Shaping a nanobody against Hsp20

How does one small protein cover a surface that is greasy in some places and charged in others? This site on Hsp20, a heat-shock protein from Niallia, combines aromatic helices with strands that mix acidic and hydrophobic side chains. A binder must bury the nonpolar parts without leaving charges stripped of water and unpaired.

The target sequence is: MNNKKDKQNWNGNMEDWLKDFFLDPLTTFLDEAEFRIDVFETENYYIIEALLPPCKKEDLNISAENDALTIMVNCLINRNIEKKQRTVSFPFSIDTKEIQAVLNREILEILISKQAVAKSKGKKSIIIK

The starting nanobody is: QVQLVESGGGLAQAGGSLRLSCAASGRLRLNYAMAWFRQPPGKEREFVAAGIWFLGLTYYADSVKGRFTISRDNAKNTVYLQMNSLKPEDTAVYYCAAIQPDRDRPGSLYVYWGQGTQVTVSS

Numbering runs sequentially along each chain and follows no antibody scheme. All structures and effects on binding described here are computed predictions, not laboratory measurements. Each round makes substitutions in the running best binder, initially the starting design.

Is predicted binding enhanced by Arg27 to Leu, Asn31 to Ser, Phe54 to Lys and Gly107 to Pro? Arg27 lies against the target's Phe40 and Thr42 and pairs with its Glu49 and Glu109. Phe54 rests on the target's Phe90 and Pro91, Asn31 grazes its Phe22, and Gly107 has no steady partner.

No, predicted binding is greatly diminished, and no reliable pose emerges. Losing salt bridges and putting a charge on a nonpolar patch could both contribute.

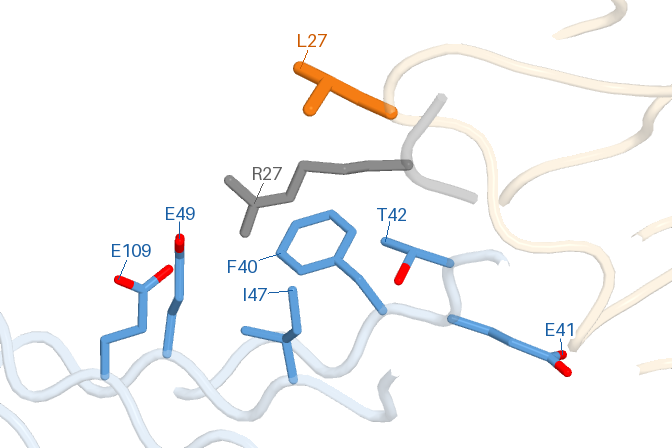
Arg27 to Leu, overlaid on the earlier pose near target Phe40, Glu49 and Glu109, with the old side chain gray, the new orange and target residues blue. Here and below, any dashes link polar atoms that lie close in one sampled model; some don't hold up in repeat predictions, and the text doesn't count them.

Would Arg29 to Trp, Asn31 to Thr, Thr58 to Asn and Arg103 to Asn be expected to raise or lower binding? Both arginines pair with the target's Asp38. Arg29 also covers its Phe40, while Arg103 reaches its Asp31 and Ile37 backbone. Asn31 and Thr58 make little or no contact.

Lower it sharply, the prediction says, leaving no dependable placement. Removing two positive partners from an acidic patch is a plausible cause.

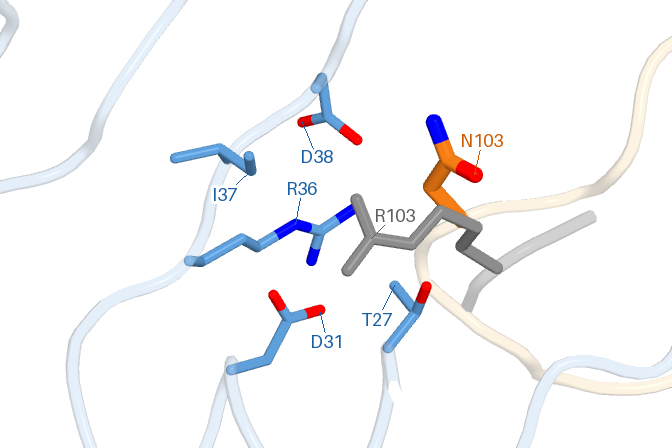
Arg103 to Asn, overlaid near target Asp31, Ile37 and Asp38.

Do Trp53 to Phe, Phe54 to Trp and Leu57 to Asn leave computed affinity intact? Of these CDR2 residues, only Phe54 steadily touches the target, at Phe90 and Pro91.

Predicted affinity actually increases, and all three are carried forward. Trp54 keeps the same partners, Asn57 brushes the target's Asp20, Phe53 stays unengaged, and the binder's Phe47 gains the target's Trp17. The larger ring at 54 may cover its patch better, though its effect is not isolated.

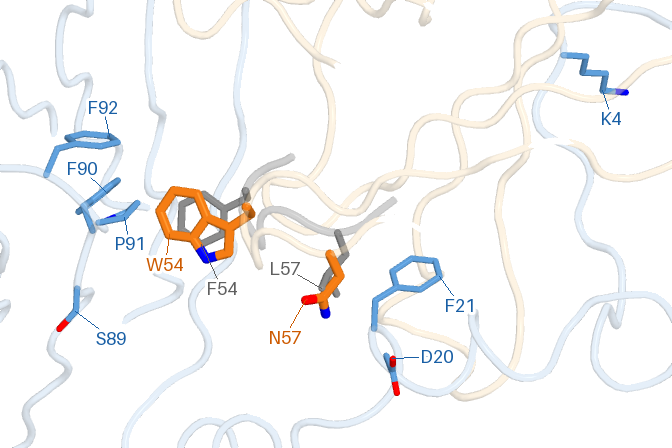
Phe54 to Trp and Leu57 to Asn, with target Asp20, Phe90 and Pro91.

The binder's Leu55 only skims the target's Asp20. With Leu55 to Arg, would modelled binding get stronger?

No, it is predicted to weaken greatly, with no trustworthy pose. A nearby acid does not guarantee a salt bridge, and leucine may better suit the target's neighboring Phe21.

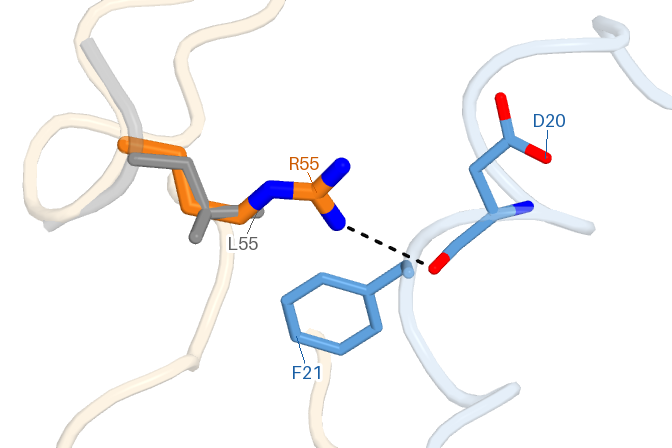
Leu55 to Arg, with target Asp20 and Phe21.

In CDR3, Pro101 sits against the target's Phe21 and Phe22. Is the Pro101 to Glu variant expected to bind worse than the running best?

Yes, far worse in the prediction, and the complex cannot be placed reliably. Glutamate changes both charge and backbone freedom, which this version of the loop may tolerate poorly, but the contacts do not settle the cause.

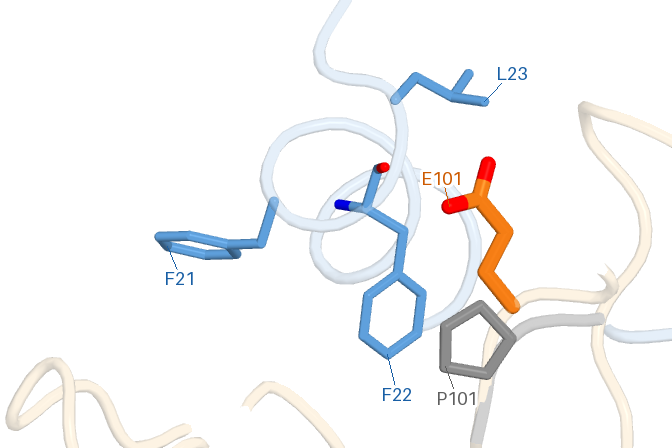
Pro101 to Glu, with target Phe21, Phe22 and Leu23.

Suppose a colleague expects poorer binding from Ala50 to Met, Trp54 to Lys, Leu55 to His and Ile99 to Gln. In order, the old residues meet the target's Trp17, its Phe90 and Pro91, its Asp20 faintly, and its Phe21. Do you agree?

The prediction sides with the colleague: modelled binding is much poorer and the pose uncertain. Making three hydrophobic side chains more polar probably spoils the match with the target's rings.

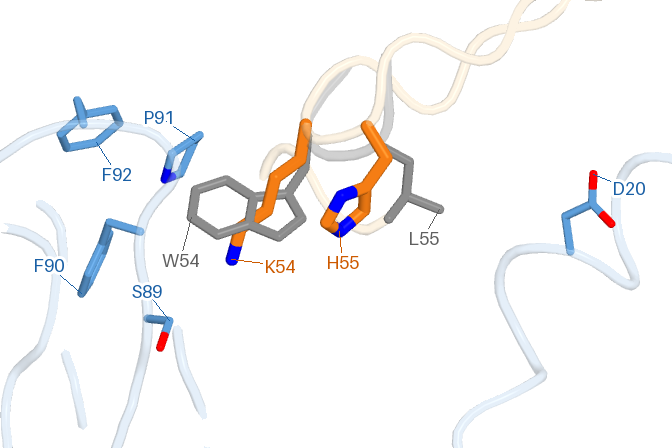
Leu55 to His and Trp54 to Lys, overlaid near target Asp20, Phe90 and Pro91.

Is predicted binding enhanced when Ala50 to Met comes instead with Trp54 to Gly, Ile99 to Asp and Pro101 to Gln? Together, the old residues cover the target's Trp17, Phe21, Phe22, Phe90 and Pro91.

No, computed binding falls steeply, with no convincing arrangement. Losing the ring at 54 and bringing a charge toward the target's Phe21 are reasonable suspects.

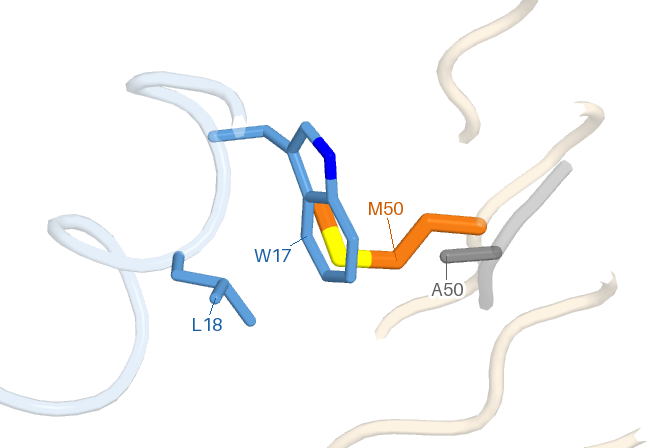
Ala50 to Met, overlaid near target Trp17 and Leu18.

Would Trp54 to Leu, Asn57 to Arg, Tyr59 to Asn and Arg103 to Asp raise or lower predicted binding? Trp54 covers the target's Phe90 and Pro91, and Arg103 bridges its Asp31 and Asp38. Tyr59 leans on the target's Trp17 and hydrogen-bonds to its Asp20, which Asn57 grazes.

Lower it by a lot in the prediction, which finds no firm pose. Aspartate at 103 would face two acids, so repulsion may compound the loss of two aromatic side chains.

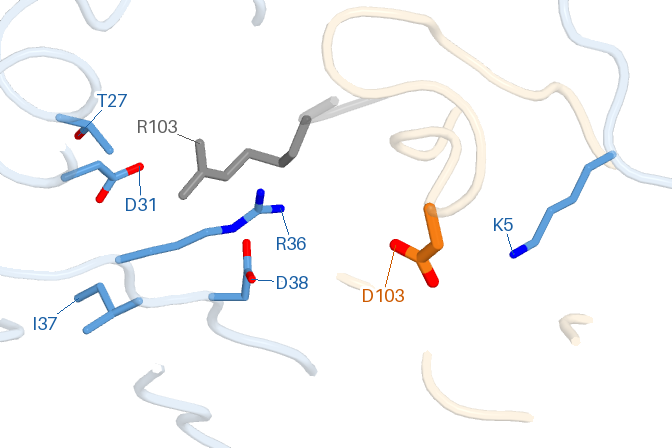
Arg103 to Asp, overlaid near target Asp31, Arg36 and Asp38.

Does computed affinity survive Arg27 to Lys, Arg29 to His, Gln100 to Asn and Asp104 to Gly? The arginines lie on the target's Phe40 and pair with its acids, Asp104 pairs with its Arg36, and Gln100 has no lasting contact.

No, predicted affinity drops heavily, and the placement is unresolved. Lysine lacks arginine's flat charged group, and histidine is shorter and mostly neutral, so they may be poor stand-ins. Losing Asp104 could add to the cost.

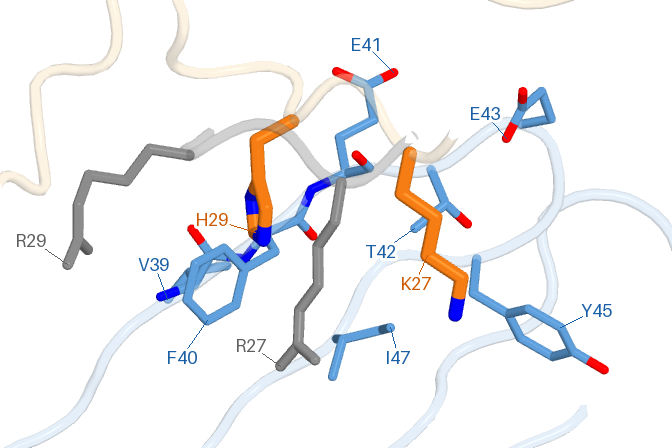
Arg27 to Lys and Arg29 to His, overlaid near target Phe40, Glu41 and Thr42.

Would modelled binding get stronger with Leu30 to Val, Gln100 to Glu, Pro101 to Glu and Tyr110 to Glu? Leu30 touches the target's Val39 and Tyr46 and shares a backbone hydrogen bond with that valine. Pro101 meets the target's Phe21 and Phe22, while the other two lack steady partners.

Yes, it is predicted to strengthen, and all four join the running best. Val30 keeps the backbone bond and contacts the target's Val39, Phe40 and Glu41, while Trp54 picks up its Tyr46. Glu101 rests on the target's Phe22, Glu100 skims it, and Glu110 stays free.

Valine favors extended backbones, which may suit pairing with a strand. Notice that Pro101 to Glu, so costly alone, is tolerated in this company, for reasons the contacts do not reveal.

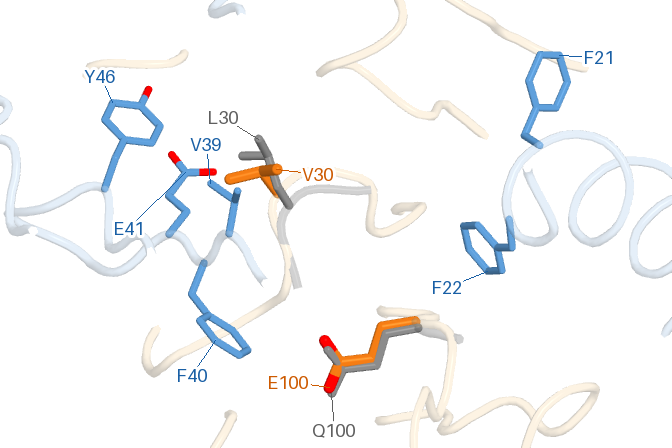
Leu30 to Val and Gln100 to Glu, with target Phe22, Val39, Phe40 and Tyr46.

The binder's Asp104 forms a salt bridge with the target's Arg36. Is the Asp104 to Ser variant expected to bind worse than the running best?

Yes, it is predicted to bind worse. Serine makes no steady contact, which suggests that the charge pair is useful.

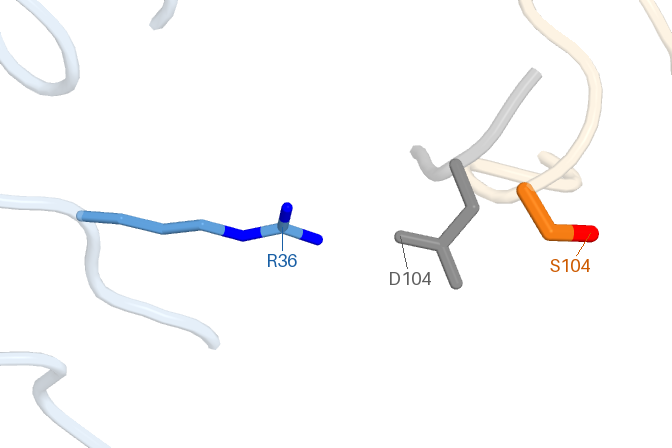
Asp104 to Ser, with target Arg36.

Next door, Arg105 has no regular partner on the target. Is a colleague justified in expecting poorer binding from Arg105 to Asn?

No, modelled binding is comparable, and the substitution is not kept. Asn105 is equally unengaged. The binder's Ala33 and Ile99 gain the target's Trp17, and Tyr59 gains a hydrogen bond to its Asp20, without evident benefit.

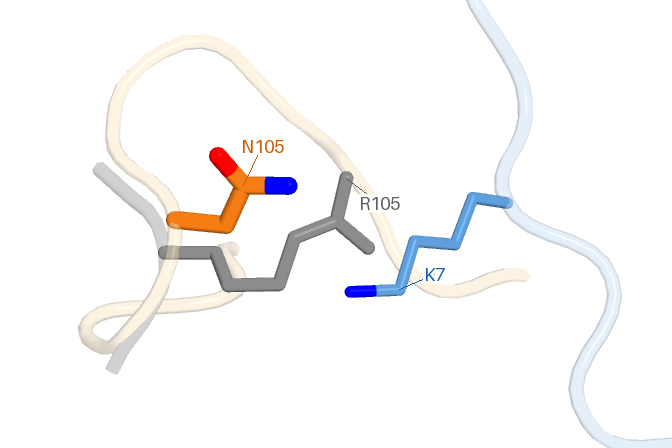
Arg105 to Asn, with target Lys7.

Is computed binding enhanced by Met34 to Thr, at a CDR1 position that also lacks steady target contact?

Yes, predicted binding is enhanced, and Thr34 is carried forward. It stays off the target, although the binder's Phe47 now reaches the target's Asn11. An indirect adjustment of the fold is possible, but no contact at 34 explains the gain.

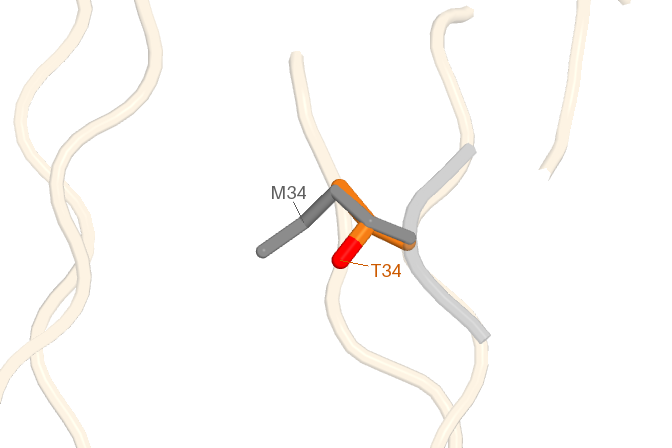
Met34 to Thr, with no target residue close enough to draw.

Arg27 now lies on the target's Phe40 and Thr42 and pairs with its Glu49. Would Arg27 to Trp be expected to raise or lower binding?

Lower it greatly, according to the prediction. Trp27 finds no stable contact, and the binder's Asn77 loses hydrogen bonds to the target's Thr42 backbone and Lys114, though Ile99 gains the target's Phe22. Bulk apparently cannot replace arginine's reach and charge.

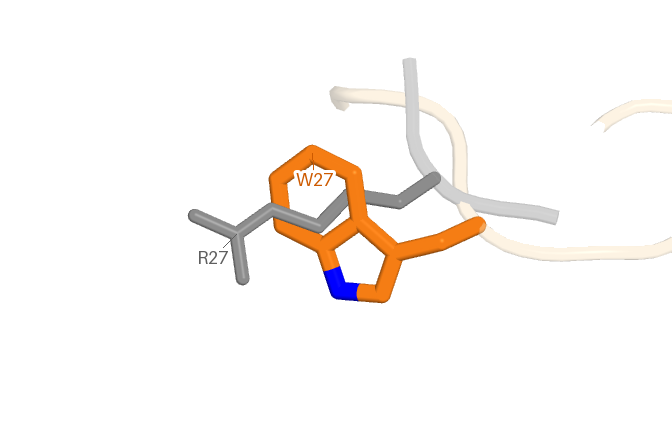
Arg27 to Trp, with the old binder overlaid on the new pose and no target residue close enough to draw.

Do Arg29 to Gly, Val30 to Leu and Trp54 to Ser leave predicted affinity intact? Arg29 engages the target's Asp38 and Phe40, Val30 runs along its Val39, Phe40 and Glu41, and Trp54 covers its Tyr46, Phe90 and Pro91.

No, computed affinity plunges, and no credible pose remains. Removing two large contacting side chains is the likely problem, though this round cannot apportion the loss.

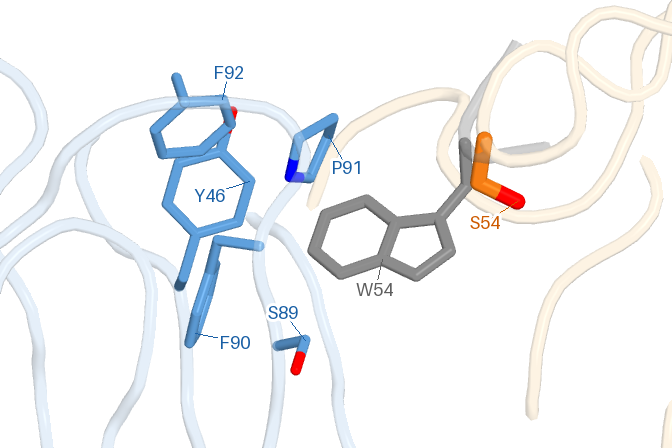
Trp54 to Ser, overlaid near target Tyr46, Phe90 and Pro91.

A colleague expects poorer binding from Arg29 to Phe, Val30 to Leu, Asn57 to Leu and Glu101 to Ala. The first two positions hold the target's strand from Asp38 through Glu41, while Asn57 and Glu101 rest on its Phe21 and Phe22, respectively. What would you say?

The colleague's view holds: predicted binding is far poorer, with an unsettled pose. Phenylalanine cannot replace the salt bridge at 29, which may outweigh any benefit from greasier side chains.

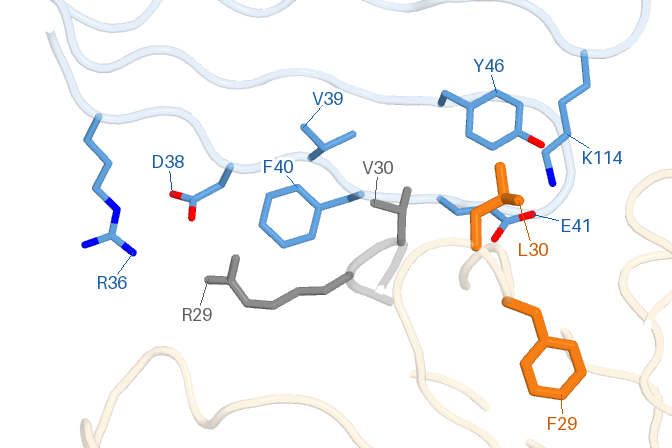
Val30 to Leu and Arg29 to Phe, overlaid near target Asp38, Val39 and Phe40.

The best design overall comes from the Met34 to Thr round. It also carries Val30, Phe53, Trp54, Asn57, Glu100, Glu101 and Glu110, and is predicted to bind far better than the start, through a confidently modelled interface.

Its sequence is: QVQLVESGGGLAQAGGSLRLSCAASGRLRVNYATAWFRQPPGKEREFVAAGIFWLGNTYYADSVKGRFTISRDNAKNTVYLQMNSLKPEDTAVYYCAAIEEDRDRPGSLEVYWGQGTQVTVSS

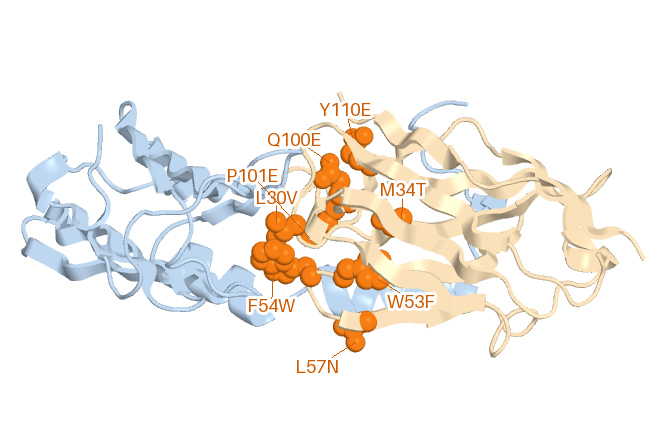
The final complex, with the target pale blue, the binder pale orange and side chains that differ from the start as orange spheres.

So what does this target want? Along its strand, the predictions favor backbone pairing from binder positions 28 and 30, with a compact valine at 30. They favor arginines at 27, 29 and 103 facing the target's Glu49, Asp38 and Asp31, and an acid at 104 facing its Arg36. Single substitutions support the choices at 27 and 104, while the others rest on grouped changes.

For the nonpolar surfaces, the predictions favor a large aromatic at binder position 54, over the target's Tyr46, Phe90 and Pro91. They also favor hydrophobic cover for the target's helical region, supplied by binder residues including Ile52, Leu55, Tyr59, Ile99 and Leu109. They argue against removing the paired charges, placing small or charged residues at 54, or putting arginine at 55. Glutamate at 101 is acceptable in the combination found here, but should not be assumed to work alone.